Side-chain mutations in a minibinder against a Helicobacter BcgI alpha chain-like protein

The target is the restriction enzyme BcgI alpha chain-like protein from Helicobacter.

Target sequence: MIGPLSSQLNAIKWGEFKLGDLFEIYTGSLLSQEDLAKGDIVRISVKSDNNGVYGHFDTLKNKKARHFENFISVNFFGNCFYHPYLASVEMKVHVLKLKNRTLTKRIGLFLANQLNKCFYGQFTYGTQLSSSKLKHNNFKIQLPLKPTAKTQTIKDIDFNFMEKFIAELEQCRLAELEQCRLAELEAYLKATGLSNTTLSNDEENALNLFDGKNSGGGG

Starting binder sequence: SLRERYRAMSSEELVAEMSRTLDTLEEQIRSGKASGAEAQATLRTARIIKEVFWEKWPELRNF

Computed backbone of the complex, before any changes:
Amino acid sequence: MIGPLSSQLNAIKWGEFKLGDLFEIYTGSLLSQEDLAKGDIVRISVKSDNNGVYGHFDTLKNKKARHFENFISVNFFGNCFYHPYLASVEMKVHVLKLKNRTLTKRIGLFLANQLNKCFYGQFTYGTQLSSSKLKHNNFKIQLPLKPTAKTQTIKDIDFNFMEKFIAELEQCRLAELEQCRLAELEAYLKATGLSNTTLSNDEENALNLFDGKNSGGGG
Amino acid sequence: SLRERYRAMSSEELVAEMSRTLDTLEEQIRSGKASGAEAQATLRTARIIKEVFWEKWPELRNF
Repeated sequence: MIGPLSSQLNAIKWGEFKLGDLFEIYTGSLLSQEDLAKGDIVRISVKSDNNGVYGHFDTLKNKKARHFENFISVNFFGNCFYHPYLASVEMKVHVLKLKNRTLTKRIGLFLANQLNKCFYGQFTYGTQLSSSKLKHNNFKIQLPLKPTAKTQTIKDIDFNFMEKFIAELEQCRLAELEQCRLAELEAYLKATGLSNTTLSNDEENALNLFDGKNSGGGG
Repeated sequence: SLRERYRAMSSEELVAEMSRTLDTLEEQIRSGKASGAEAQATLRTARIIKEVFWEKWPELRNF
């Protein structure tokens, strides 16, 4: 079924952009376990789960650590995550930052999604995404263009659309989680009502009258 | 009406309203005193909020 979000994607213009034209590209550094005393600074590893977060450590004092703030990480399998915070980054993890714009959370999430699509299926067992491949290969992503765009330049990218789309997607995702919670609570209510499996006719009538006349206390 | 009030809410406000409604239902169930009309009324309110979600964001119909 096509919904309003899908319709928004189908109604806009798209352009294709090289990663090297969009992003500054960096790579993290190696730290040993002795370098990783517990602390407050996030460390981004090659993990594909937990948004790549390995843990929290006291890395600011470590001269070998490379720190970045407000960036997209790309691990060696091509999995991409947005990080709004300061983090230290592991050696086989790459960092993307927009060249001439500070990422917002929503733009970062949109770009990470497009990057994940770009890399999907390309980096599997035995084939890893390296800094050299990121910089040297001609990877491209699809981005929305302004309605007034007559060309496909970086100035024509519709970052406002990205903001709005991600905001709506976030609410849809939260609503989906709440609906799963609703289904669980419905199941619990049925289970706890096994000793009370059938409402009396009076209870059903009362519930129907309440629902029909006084649902939510009025408008 | 209740549906009209929910339809006027932003998506963020409506998700928060659903969360509060489900917190109430969970407490009713957890207390062990939530048999009968009160729990069913709370459940029906949550279903109305879910229906309004579907009106505003049809992508949610898959639940």

All structures here are modeled rather than measured, so read every effect on binding as a prediction.

1. All told, the mutant taking binder Lys56 to Gly is predicted to bind more strongly than the starting design, and it becomes the baseline. Lys56, at the end of helix 3, only grazes target Pro4, while Gly grazes target Gly3 and Pro4. The neighbors change more: binder Phe53, Trp54 and Trp57 gain packing against target Cys172, Gln179 and Leu5 respectively, though binder Lys50 leaves target Leu182. A more flexible helix end may let those aromatic rings settle.

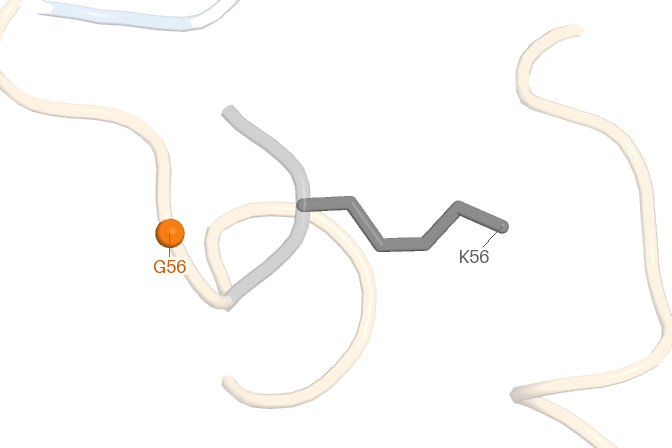
Binder Lys56 to Gly, with the old binder overlaid on the new pose, the old side chain gray and the new residue orange; target residues, blue in close-ups, are too distant to appear. Dashes in these pictures mark polar contacts in a single prediction; the discussion ignores those that don't recur across predictions.

2. Against the baseline, binder Ala37 to Gln leaves predicted affinity about the same, so Ala stays. Neither side chain makes a lasting target contact from this spot on helix 3. Binder Leu60 picks up target Phe165, with no evident benefit.

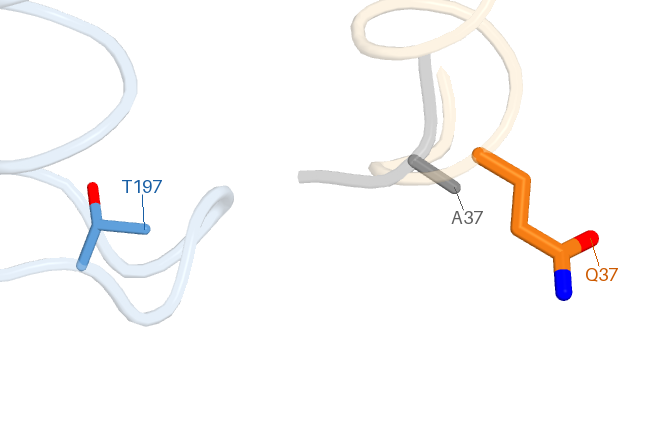
Binder Ala37 to Gln, shown with target Thr197.

3. With Trp54 to Thr installed, the binder is expected to prove inferior, and the mutation is dropped. From helix 3, the indole lies against target Cys172, Ala175, Glu176 and Gln179, whereas Thr only brushes target Lys105 and Leu174. The binder shifts, forming new contacts with target Leu177 and Glu178, but its Ser11 and Glu12 lose their hold around target Glu168 and Gln171. Thr is probably too small to replace such a broad ring.

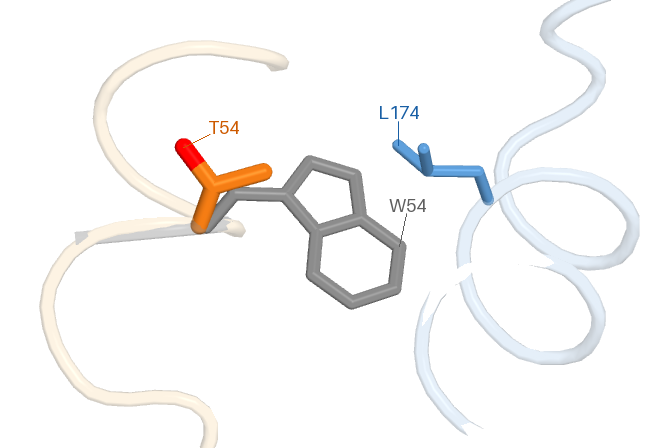
Binder Trp54 to Thr near target Leu174, with the old binder overlaid on the new pose.

4. Once Ile29 is mutated to Met, the binder is predicted to grip about as tightly as the baseline, which stands. Both side chains reach from helix 2 to target Leu185, Tyr188 and Leu189. This hydrophobic patch seems to accept branched and unbranched shapes alike.

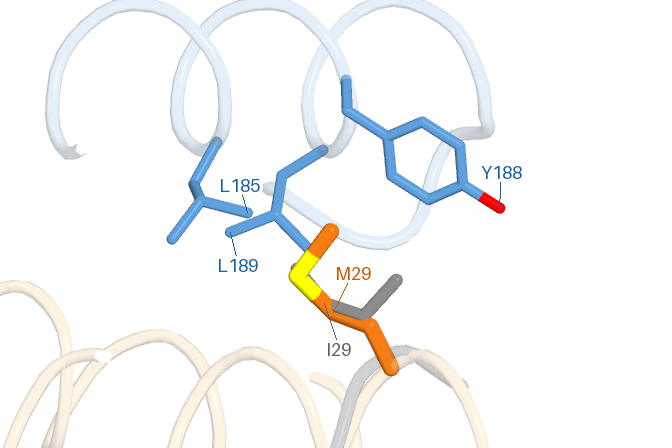
Binder Ile29 to Met with target Leu185, Tyr188 and Leu189, the old binder superimposed on the new pose.

5. Overall, the binder's Leu22 to Lys mutant is computed to bind far more weakly, and Leu stays. Leu22, on helix 2, nestles among target Glu178, Arg181, Leu182 and Leu185. The mutant has no reliable bound arrangement, so its contacts cannot be read. A likely cause is the cost of burying a positive charge beside two leucines and an arginine.

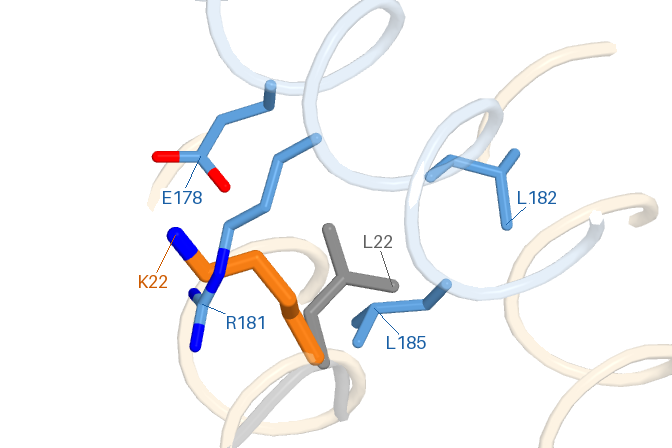
Binder Leu22 to Lys, placed on the earlier pose among target Glu178, Arg181, Leu182 and Leu185.

6. Relative to the baseline, binder Ser19 to Asn sharply lowers predicted affinity and is not kept. Ser19, on helix 2, only skims target Glu178 and Arg181, yet the Asn mutant cannot be placed on the target with confidence. Such light contacts do not explain so large a loss. Space may be tight here, or Asn may suit the helix poorly.

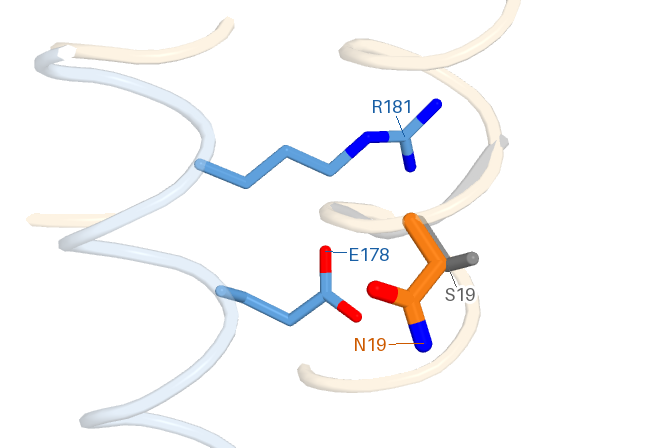
Binder Ser19 to Asn, placed on the earlier pose beside target Glu178 and Arg181.

7. With Phe63 to Gln in place, the binder is predicted to be superior, and this mutant becomes the baseline. In the binder's terminal loop, Phe contacts target Leu9, Phe110, Asn113, Phe165, Ile166 and Leu169, with a backbone hydrogen bond to target Lys117. Gln merely brushes target Gln179. As the pose shifts, binder Ser19 gains a backbone hydrogen bond to target Arg181, and binder Leu60 leaves target Leu5. Losing so much packing would usually hurt, so the local contacts do not explain the gain. Perhaps Phe draws the binder into a less favorable overall position.

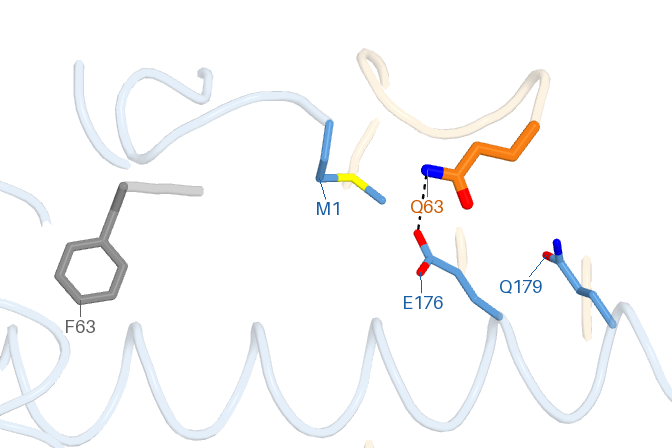
Binder Phe63 to Gln with target Met1, Glu176 and Gln179, the old binder overlaid on the new pose.

8. Once its Ile29 to Val and Thr45 to Glu mutations are made, the binder is expected to hold on about as tightly as the baseline, and neither is kept. The shorter Val retains target Tyr188 and Leu189 but no longer packs against Leu185. On helix 3, Thr45 lightly touches target Asp211, while Glu finds no stable partner. Both mutations may be neutral, or their effects may cancel.

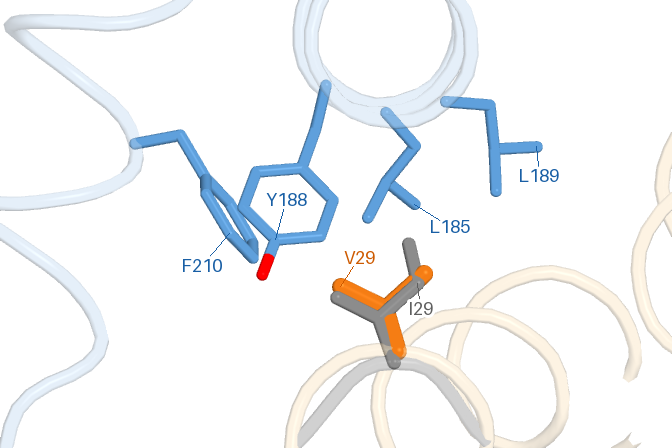
Binder Ile29 to Val with target Leu185, Tyr188, Leu189 and Phe210, the old binder superimposed on the new pose.

9. On balance, the binder's Arg47 to His mutant is predicted to bind much like the baseline, so Arg remains. Arg47, on helix 3, forms a salt bridge with target Glu186. His hydrogen bonds to that same residue and leans on target Leu182, while binder Trp54 loses target Ala175. The new interactions seem to roughly compensate for the old.

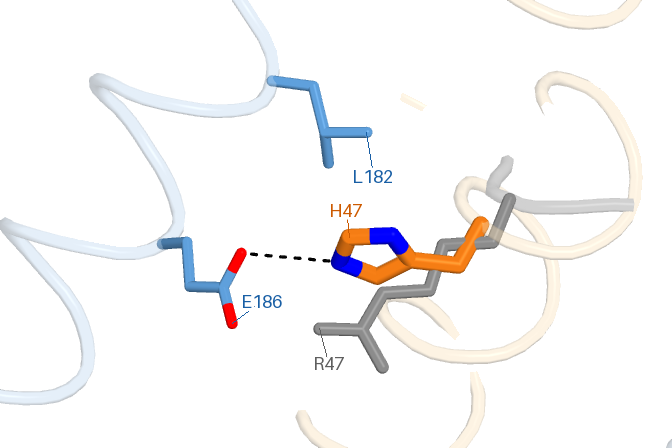
Binder Arg47 to His beside target Leu182 and Glu186.

10. Compared with the baseline, binder Leu22 to Tyr lowers computed affinity and is discarded. Tyr keeps target Glu178, Arg181 and Leu182 but misses Leu185, and the backbone hydrogen bond between binder Ser19 and target Arg181 disappears. Together with the Lys result, this suggests a site suited to a medium-sized aliphatic side chain.

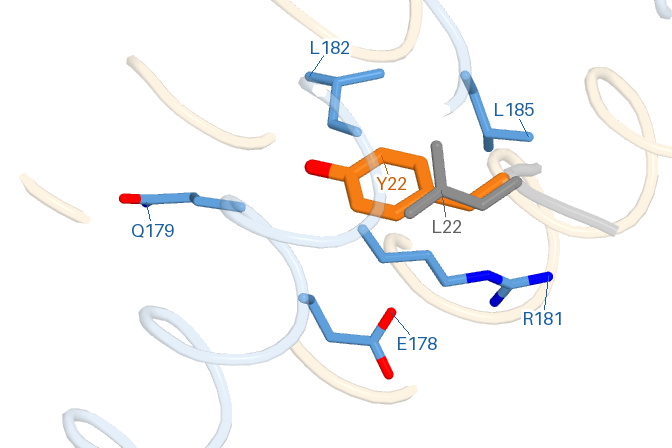
Binder Leu22 to Tyr among target Glu178, Gln179, Arg181, Leu182 and Leu185.

11. With Thr45 to Met and Gly56 to Lys installed, the modeled binder proves superior, and both mutations enter the baseline. Met trades a glancing contact with target Asp211 for packing against target Phe210, a good partner for a flexible, nonpolar side chain. The restored Lys56 just reaches target Pro4, where Gly in the baseline has no lasting contact. In the shifted pose, binder Val15 meets target Gln171, binder Lys50 regains target Leu182, and binder Trp57 hydrogen bonds to target Glu168. Binder Phe53 and Trp54 give up target Cys172, and Phe53 also leaves target Gln171. Neither mutation is tested alone on this baseline, so the credit belongs to the pair.

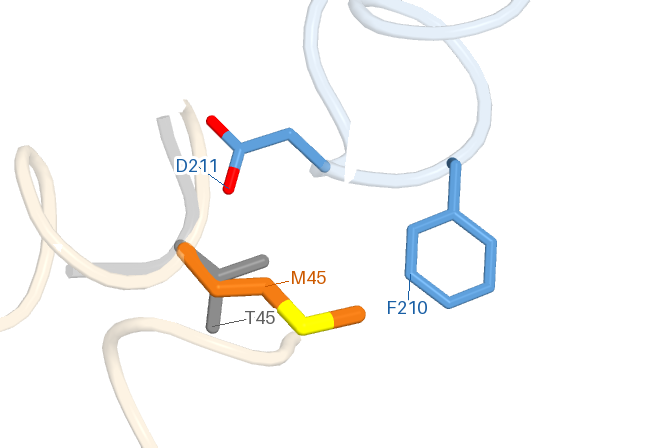
Binder Thr45 to Met beside target Phe210 and Asp211.

12. Once Ser11 is mutated to Asn, the binder is predicted to grip more loosely than the baseline, so Ser stays. At the start of helix 2, either residue hydrogen bonds to target Glu168 and rests against target Gln171. The binder moves, however: its Val15, Gln40 and Ala46 lose target Gln171, Leu199 and Leu182 respectively, while its Met18 and Ala39 gain packing. Keeping the hydrogen bond with a longer side chain may push the helices into a poorer fit.

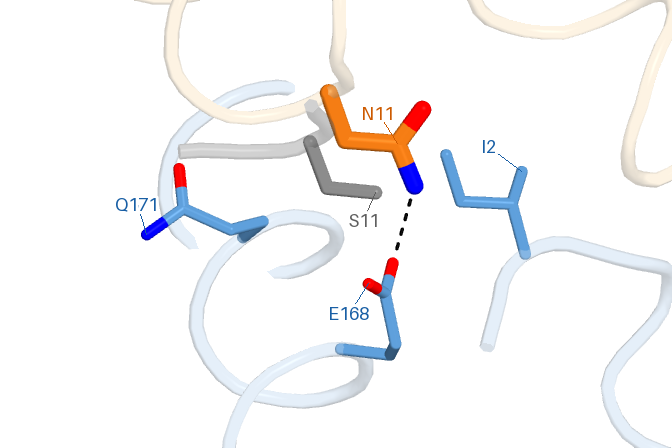
Binder Ser11 to Asn with target Ile2, Glu168 and Gln171.

13. All told, the mutant combining binder Lys50 to Ser and Gln63 to Arg is expected to bind more weakly, and neither mutation is retained. Lys50 stretches from helix 3 across target Gln179 and Leu182, while Ser hardly reaches Gln179. Gln63 now lies against target Glu176, but Arg makes no consistent contact. The pose changes, adding some packing elsewhere but separating binder Trp57 from target Glu168 and Gln171. Either mutation, or both, could be responsible.

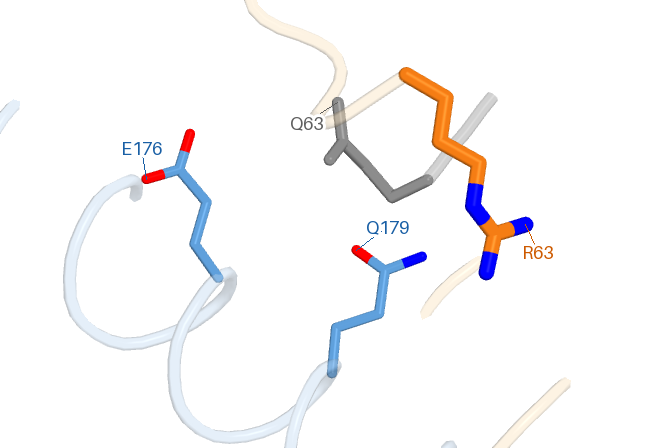
Binder Gln63 to Arg near target Glu176 and Gln179.

14. Against the baseline, binder Trp57 to Phe greatly lowers predicted affinity, so Trp stays. From the loop after helix 3, Trp covers target Leu5, Glu168, Gln171, Cys172 and Ala175 and hydrogen bonds to Glu168. Phe only grazes target Pro4, Glu168 and Cys172. Binder Leu60 also loses target Ala175 and Glu176, though other neighbors gain packing. Phe is smaller and lacks the indole NH, and both differences plausibly matter.

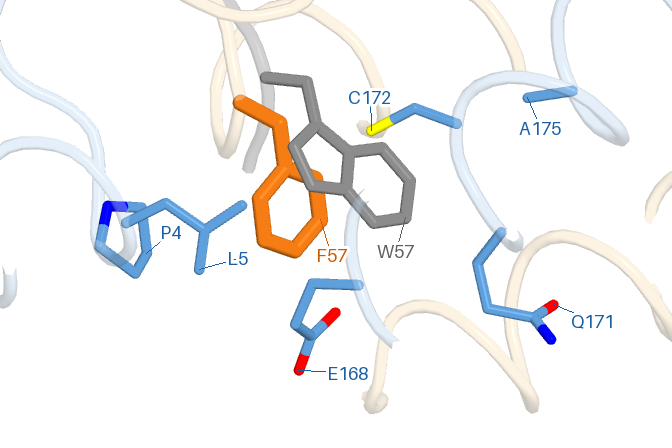
Binder Trp57 to Phe with target Pro4, Leu5, Glu168, Gln171, Cys172 and Ala175.

15. With Lys56 to Pro in place, the binder is predicted to be far inferior, and the baseline holds. Pro sits more firmly against target Pro4 than Lys does, but the pose shifts. Despite some new contacts, binder Val15, Gln40 and Lys50 lose target Gln171, Leu199 and Leu182 respectively. Since both Gly and Lys are tolerated here, the likely problem is the backbone: proline is rigid and has no amide hydrogen, so it may distort the helix end just before binder Trp57.

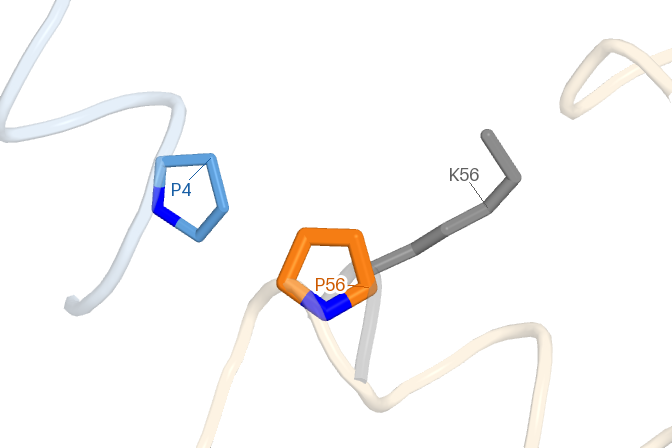
Binder Lys56 to Pro beside target Pro4, with the old binder overlaid on the new pose.

16. Once the Leu22 to Lys mutation is made on the current baseline, the binder is expected to grip far more loosely, and Leu is kept. Leu still sits among target Glu178, Arg181, Leu182 and Leu185, and Lys again yields no trustworthy pose. The changes made since mutant 5 apparently cannot offset a charge at this site.

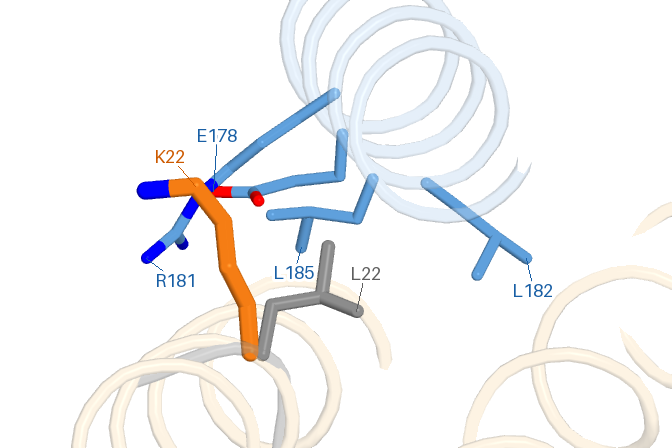
Binder Leu22 to Lys, set on the earlier pose with target Glu178, Arg181, Leu182 and Leu185.

The best design overall is mutant 11: SLRERYRAMSSEELVAEMSRTLDTLEEQIRSGKASGAEAQATLRMARIIKEVFWEKWPELRNQ

It differs from the start by Thr45 to Met and Phe63 to Gln, with position 56 back at Lys. It is predicted to bind far better than the starting design, and its interface is modeled with confidence.

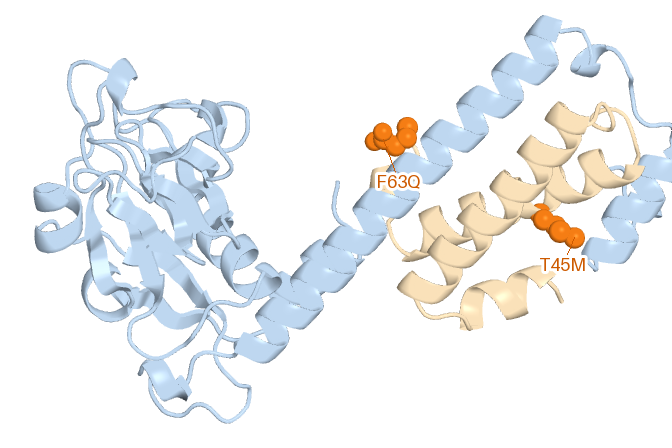
The final complex, with the target pale blue, the binder pale orange and the side chains that differ from the start as orange spheres.

So what does this target want? The predictions favor two helices and a trailing loop covering the target's helical surface from Glu168 to Leu189. On binder helix 2, they favor Leu at 22 and the small Ser over Asn at 11 and 19. Position 29 accepts Ile or Met, and apparently Val, against the hydrophobic patch. Binder Asp23 and Glu26 form modeled salt bridges with target Arg181, although neither is tested.

On binder helix 3 and the loop, the predictions favor Trp at 54 and especially at 57, with Arg or His at 47 to meet target Glu186. At the binder's terminus, polar Gln63 fares better than Phe. Binder Met45 against target Phe210 and the long binder Lys50 also look useful, though that evidence comes from double mutants.

The predictions argue against Lys or Tyr at binder position 22, smaller replacements for the two interface tryptophans, and Pro at 56. They also caution against judging a residue by its own contacts: Phe63 and Pro56 each pack more than the side chain that outperforms them.